Nanobody variants against regulatory protein zeste

The target is regulatory protein zeste from Macrosiphum euphorbiae, possibly a single domain of it: MSCEKRKKSQSVTNDQKTAMVDFLNNHSDLLKGKHSATFTKHIAAKQWQELTDLLNSIPGPIKYWKAWRRVRTNKLKFILKRIFMIDEIGNDDI

The starting nanobody, numbered sequentially rather than by an antibody scheme, is: QVQLQESGGGLVQAGGSLRLSCAASGSVSSDNIMGWYRQAPGKQREFVAISYKSFNTAAGSVKGRFTISRDNAKNTVYLQMNSLEPEDTAVYYCNVIVDGVRYWGQGTQVTVSA

This is the structural model for those sequences.
Amino acid sequence: MSCEKRKKSQSVTNDQKTAMVDFLNNHSDLLKGKHSATFTKHIAAKQWQELTDLLNSIPGPIKYWKAWRRVRTNKLKFILKRIFMIDEIGNDDI
Amino acid sequence: QVQLQESGGGLVQAGGSLRLSCAASGSVSSDNIMGWYRQAPGKQREFVAISYKSFNTAAGSVKGRFTISRDNAKNTVYLQMNSLEPEDTAVYYCNVIVDGVRYWGQGTQVTVSA
């Protein structure tokens, strides 16, 4: 069931991509995906849910938070690495 | 019941500025996503800007010219529109999402003359 929505949904819009890039610029720990004593899995999950609510309110496909996290990793990885001059983007499996 | 009151629209020459305001009533807070959309004659309603908690951003087409801001004490969102062009002519609608339901204002007309 979960994978079928991605096959049938419209493409992520440029406004959704722009908003994601802007949000990650203000939440750099979420961009890198590394957890620590001060940036825990629980904090990351809350921030992903906030970003998800934001993105779902912008015209475009509706996705669950894990699917939006995969958009960061799968669709925006190259762009984010170039814009923020970093060598790795997080791959935060639950 | 959520009600939205827009103001600040009008006629302005190209290159000018306007500031739109939208006051929300009821149980609206910074936890509620607020934003601006616009609709020009013969076109679909289009996303302009969004504010959620301390995060604000605008559509790519107006980024750098339009800035959304929010006064949570007044439950009011603002849209500062600079460097206006005739293509910005539209009815601008405020909106808020409360418990998964999007509420719309009645809109305010912005007309930009050459």
């Amino acid at each position: 069931m979960s994978c079928e929505k991605r096959k049938k949904s419209q493409s992520v819009t440029n406004d959704q991509k722009t908003a994601m890039v802007d949000f990650l610029n203000n939440h750099s720990d979420l961009l890198k995906g590394k957890h620590s004593a001060t940036f825990t899995k629980h904090i990351a999950a809350k921030q992903w849910q906030e970003l998800t609510d934001l993105l779902n309110s912008i015209p475009g496909p509706i996705k669950y938070w894990k699917a939006w996290r995969r958009v960061r990793t799968n669709k925006l990885k190259f762009i984010l690495k170039r814009i923020f001059m970093i060598d790795e983007i997080g791959n935060d499996d639950i | 019941q959520v009600q939205l009151q827009e103001s600040g629209g009008g006629l302005v020459q190209a290159g000018g500025s306007l500031r739109l305001s939208c006051a929300a009533s009821g149980s609206v807070s910074s936890d509620n996503i607020m934003g601006w959309y616009r609709q020009a004659p013969g076109k679909q309603r289009e996303f302009v800007a969004i504010s959620y908690k301390s995060f604000n951003t605008a559509a790519g087409s107006v980024k750098g010219r339009f800035t959304i801001s929010r006064d949570n004490a007044k439950n009011t969102v603002y849209l500062q529109m600079n460097s206006l062009e005739p293509e910005d002519t539209a009815v601008y609608y405020c909106n808020v999402i409360v418990d998964g339901v999007r509420y719309w204002g009645q809109g305010t007309q912005v007309t930009v003359s050459a």

Every structure, gain and loss described here is a computational estimate, not a measurement.

What happens when the binder's isoleucine 33 goes to phenylalanine and isoleucine 50 to histidine? The pair is predicted to destabilize the complex greatly. In the starting design, the current lead, Ile33 in CDR1 rests against target Asp53 and Ser57, and Ile50 in CDR2 against target Leu54 and Ile58. The variant has no dependable placement, perhaps because rings fit poorly where branched chains sat.

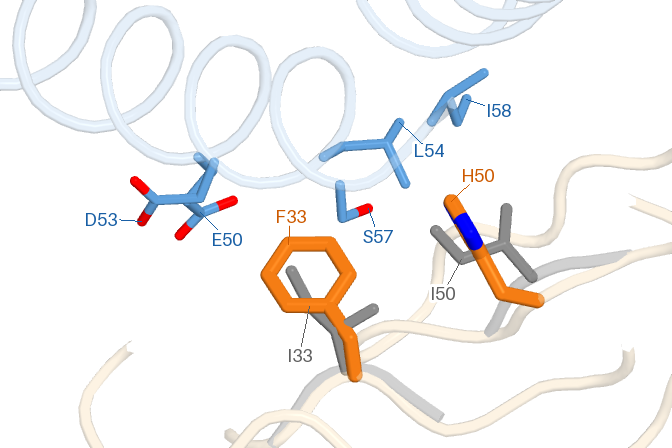
Isoleucine 33 to phenylalanine and isoleucine 50 to histidine near target Asp53, Leu54, Ser57 and Ile58, with old side chains gray, new ones orange and the target blue. Dashes in these pictures mark polar contacts in a single prediction; the text goes by what most predictions agree on, which may be fewer bonds.

What about isoleucine 33 to valine with arginine 102 to leucine? This variant comes out far behind in the prediction, with its position uncertain. Valine shortens the side chain at 33, while leucine cannot supply the hydrogen bond that Arg102, in CDR3, donates to the backbone of target Ser57. Either could matter.

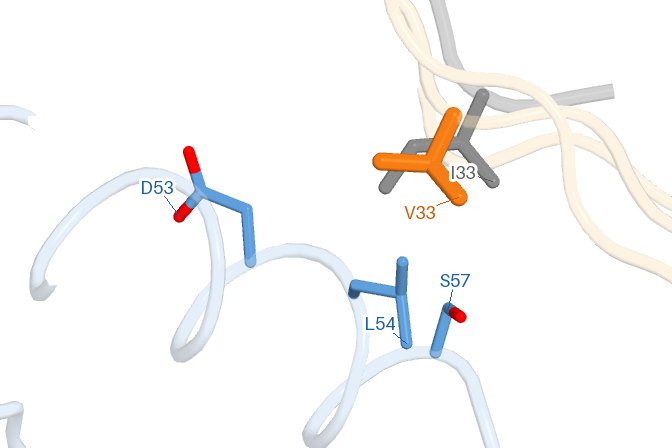
Isoleucine 33 to valine beside target Asp53, Leu54 and Ser57.

How does alanine 59 to valine fare with arginine 102 to histidine? The calculation strongly disfavors it and finds no reliable arrangement. The binder's Ala59, in CDR2, only grazes target Asp15. Valine adds bulk there, and histidine may be too short to reach the backbone that Arg102 contacts.

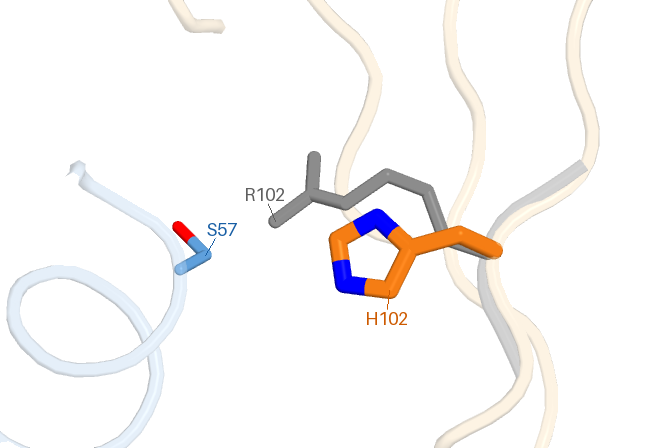
Arginine 102 to histidine near target Ser57.

What follows from isoleucine 33 to arginine and phenylalanine 55 to tryptophan? Binding is predicted to weaken. Arg33 hydrogen-bonds to the backbone of target Asp53 and to target Ser57. In CDR2, Trp55 keeps the contacts of Phe55 with target Phe23 and Leu54 but loses Asp22. New hydrogen bonds do not guarantee a gain, possibly because polar groups must shed water to form them.

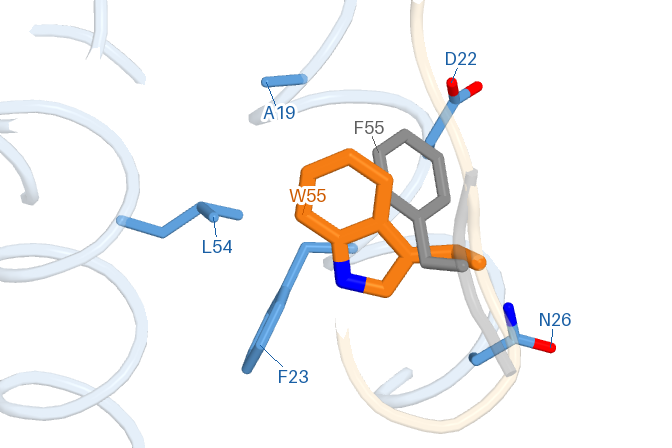
Phenylalanine 55 to tryptophan among target Asp22, Phe23 and Leu54.

What do lysine 53 to threonine and alanine 59 to tryptophan do? The result is far inferior by the score, and no trustworthy complex emerges. Threonine cannot keep the salt bridge from the binder's Lys53, in CDR2, to target Glu50, and tryptophan may crowd the region near target Asp15.

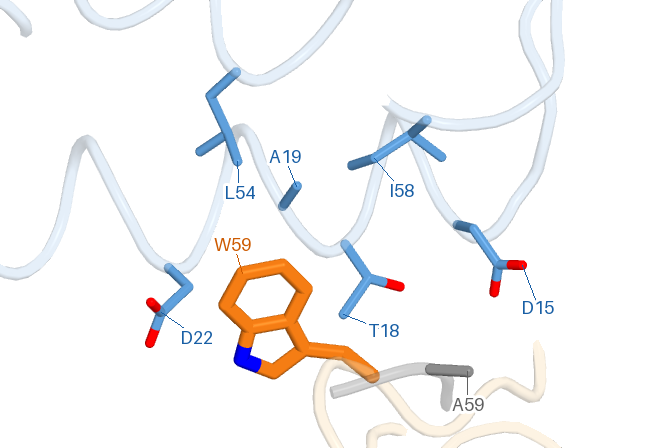
Alanine 59 to tryptophan near target Asp15, Thr18 and Ala19.

Next, what of isoleucine 33 to tyrosine with tyrosine 52 to histidine? The prediction puts it well behind, without a settled orientation. The binder's Tyr52, in CDR2, lies against target Glu50, Asp53 and Leu54 and hydrogen-bonds to Asp53. Histidine has less reach, and the added ring at 33 may disturb the same stretch of helix.

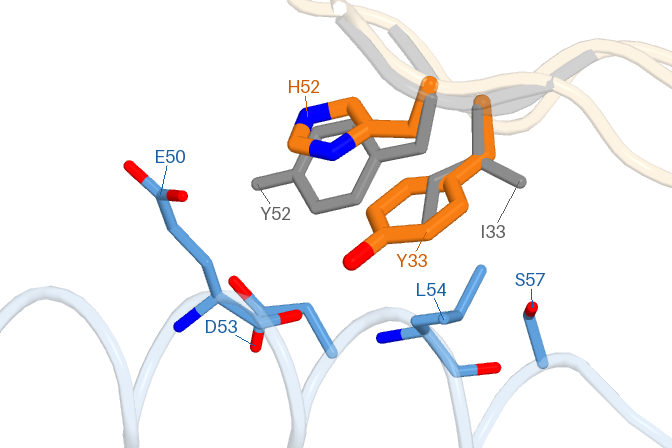
Isoleucine 33 to tyrosine and tyrosine 52 to histidine beside target Glu50, Asp53, Leu54 and Ser57.

How do phenylalanine 55 to tryptophan and threonine 57 to lysine combine? They are predicted to weaken binding sharply, and the new contacts cannot be trusted. The binder's Thr57, in CDR2, touches target Ala19 and hydrogen-bonds to Asp22. Lysine suits that acid in charge but may be too long, especially near a larger ring.

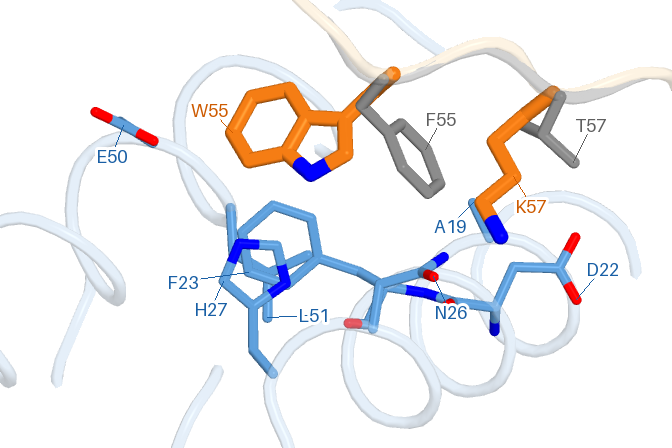
Phenylalanine 55 to tryptophan and threonine 57 to lysine near target Ala19, Asp22 and Phe23.

What if tyrosine 52 goes to valine and phenylalanine 55 to threonine? A large destabilization is predicted, with no clear docking position. Both binder rings touch target Leu54, and their short replacements probably leave much of that nonpolar surface uncovered.

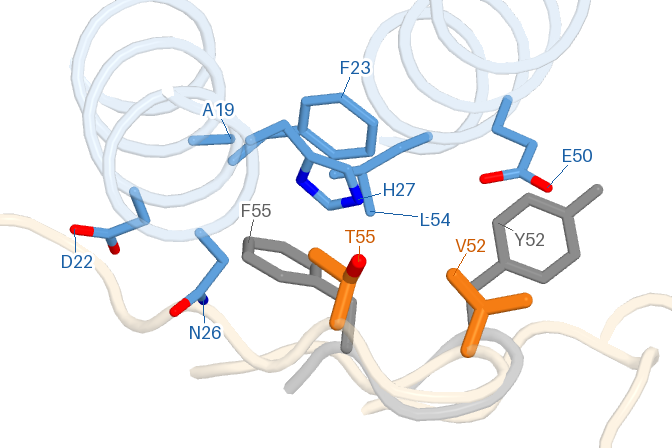
Tyrosine 52 to valine and phenylalanine 55 to threonine near target Phe23, Glu50 and Leu54.

Where do isoleucine 33 to histidine and isoleucine 50 to tyrosine leave the design? It falls far behind in the prediction, its placement unresolved. Rings with polar groups again replace the isoleucines, and tyrosine may be too large for the space against target Leu54 and Ile58.

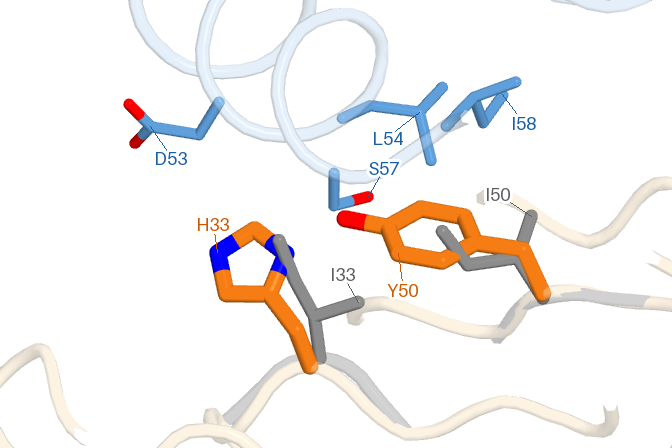
Isoleucine 33 to histidine and isoleucine 50 to tyrosine beside target Asp53, Leu54, Ser57 and Ile58.

What comes of tyrosine 52 to arginine with phenylalanine 55 to leucine? The pair is heavily disfavored by the calculation, which gives no firm geometry. Arginine could in principle complement target Glu50 and Asp53, but leucine gives up the aromatic contact with target Phe23. Their effects cannot be separated.

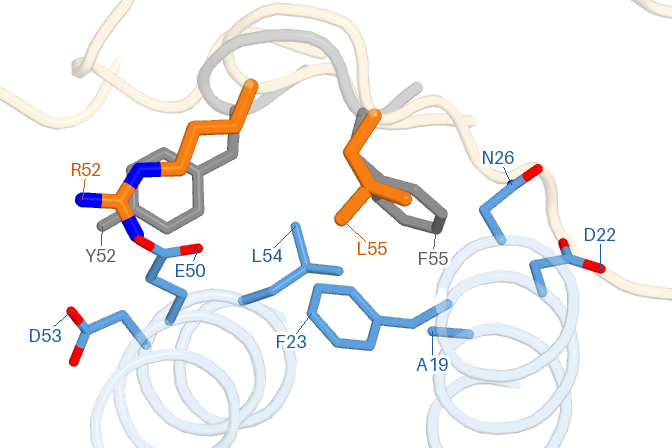
Tyrosine 52 to arginine and phenylalanine 55 to leucine near target Phe23, Glu50, Asp53 and Leu54.

And isoleucine 33 to proline with tyrosine 52 to histidine? By the score this is much inferior, and its binding mode is unclear. Proline restricts the backbone and may reshape CDR1, while histidine may miss the hydrogen bond to target Asp53.

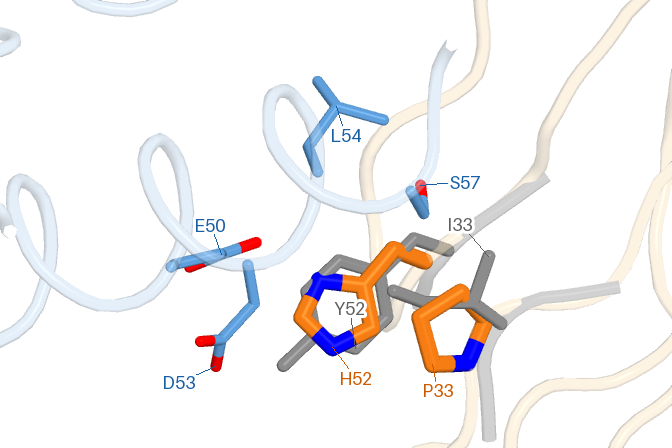
Isoleucine 33 to proline and tyrosine 52 to histidine beside target Glu50, Asp53, Leu54 and Ser57.

What is the effect of isoleucine 50 to leucine and phenylalanine 55 to methionine? Predicted binding weakens greatly, and no credible fit is found. Both replacements stay nonpolar, which suggests that shape matters too against target Phe23, Leu54 and Ile58.

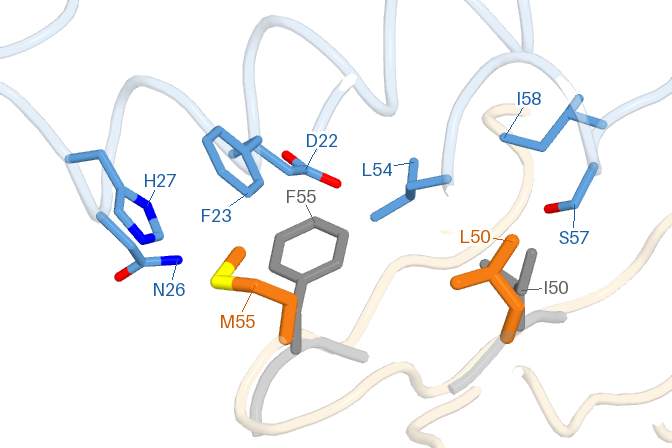
Isoleucine 50 to leucine and phenylalanine 55 to methionine near target Phe23, Leu54 and Ile58.

How does lysine 53 to glycine do with threonine 57 to serine? The calculation disfavors it by a wide margin and cannot place it reliably. Glycine removes the salt bridge to target Glu50 and may loosen CDR2, whereas serine retains a hydroxyl that could reach target Asp22.

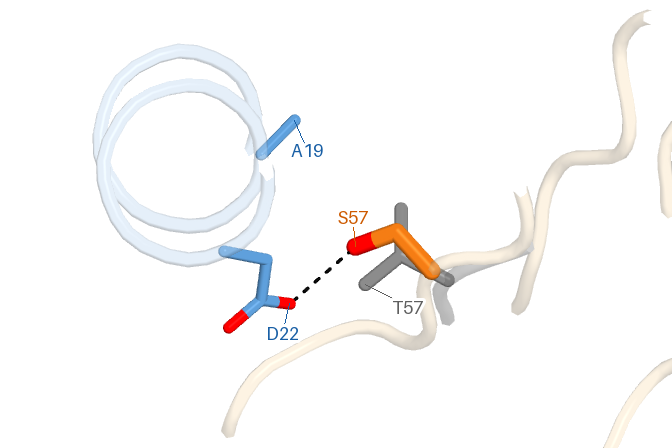
Threonine 57 to serine beside target Ala19 and Asp22.

What about threonine 57 to serine with glycine 100 to lysine? This pair is predicted to stabilize the complex, and the variant becomes the current lead. The binder's Ser57 keeps the Ala19 contact and the Asp22 hydrogen bond, and now also nestles against Asp22. Position 100, in CDR3, has no steady target contact before or after.

Elsewhere, the binder's Ile33 shifts from target Ser57 to Leu54, Tyr52 gains a hydrogen bond to target Glu50, and Phe55 reaches target Ala19, while Lys53 keeps only its salt bridge to Glu50. The smaller serine may let the loop settle differently, although neither substitution is tested alone. The comparison also points to Gly53 as the likelier problem in the preceding variant.

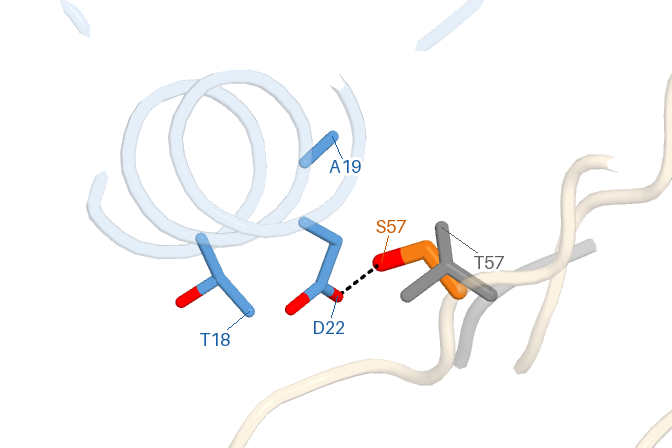
Threonine 57 to serine beside target Thr18, Ala19 and Asp22.

What happens with phenylalanine 55 to asparagine and isoleucine 97 to threonine? The variant is inferior to the current lead by the score. Asn55 still touches target Phe23 and gains a hydrogen bond to His27, but loses Ala19, Asp22 and Leu54. In CDR3, Thr97 gives up a faint contact with target Ser57. The binder's Ile33 moves back from Leu54 to Ser57, and Tyr52 loses its Glu50 hydrogen bond. One polar contact probably cannot replace the ring's broad coverage.

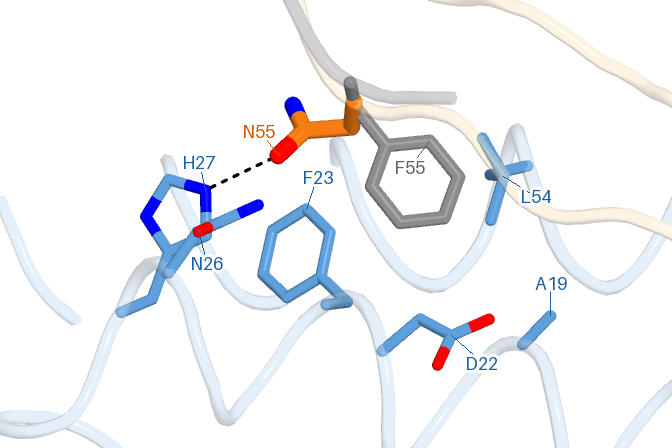
Phenylalanine 55 to asparagine among target Ala19, Asp22, Phe23, His27 and Leu54.

What do tyrosine 52 to lysine and alanine 58 to valine bring? They come out ahead in the prediction and are carried forward. The binder's Lys52 stays against target Leu54 but drops the tyrosine's contacts with Glu50. Val58, in CDR2, only brushes target Thr18, as alanine did. The Lys53 salt bridge also disappears, as does a hydrogen bond from framework Tyr37 to the backbone of target Ser57. These contacts do not explain the gain.

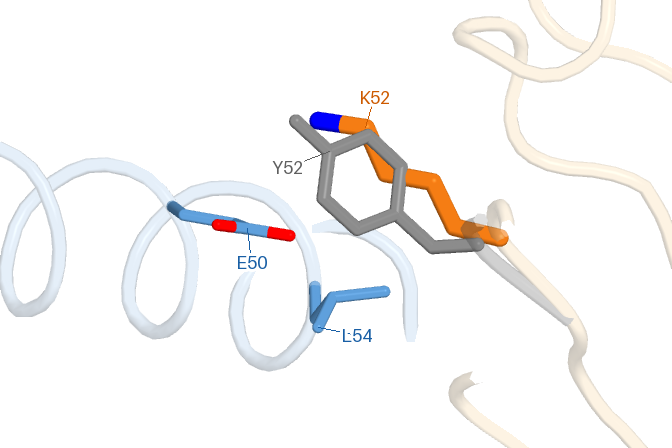
Tyrosine 52 to lysine near target Glu50 and Leu54.

This variant, carrying Lys52, Ser57, Val58 and Lys100, is the best overall. It is far ahead of the start in the prediction, with a moderately confident interface: QVQLQESGGGLVQAGGSLRLSCAASGSVSSDNIMGWYRQAPGKQREFVAISKKSFNSVAGSVKGRFTISRDNAKNTVYLQMNSLEPEDTAVYYCNVIVDKVRYWGQGTQVTVSA

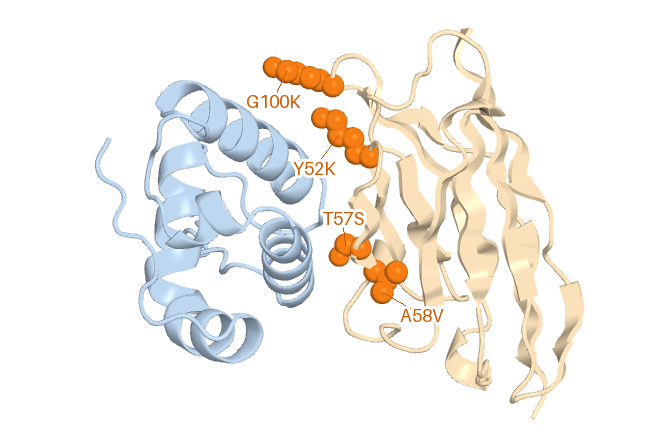
The whole final complex, with the target pale blue, the binder pale orange and the substituted side chains as orange spheres.

The predictions favor nonpolar cover for target Phe23, Leu54 and Ile58, supplied by the binder's Ile33, Ile50 and Phe55. Every variant replacing one of these falls behind, though always with a second substitution. Position 52 can touch Leu54 with either tyrosine or lysine. Framework Tyr37 and Phe47 cover target Pro59, with Phe47 also reaching Asp15 and Ile58.

Around this patch, the favored design has a small hydroxyl side chain at binder position 57 and framework Lys63 for target Asp22, the Gly60 backbone for target Asp15, and Arg102 for the backbone of target Ser57. The salt bridge to target Glu50 appears dispensable. The calculations argue against rings at binder positions 33 and 50, extra bulk at 57 and 59, shortening Arg102, and trading the ring of Phe55 for a polar contact.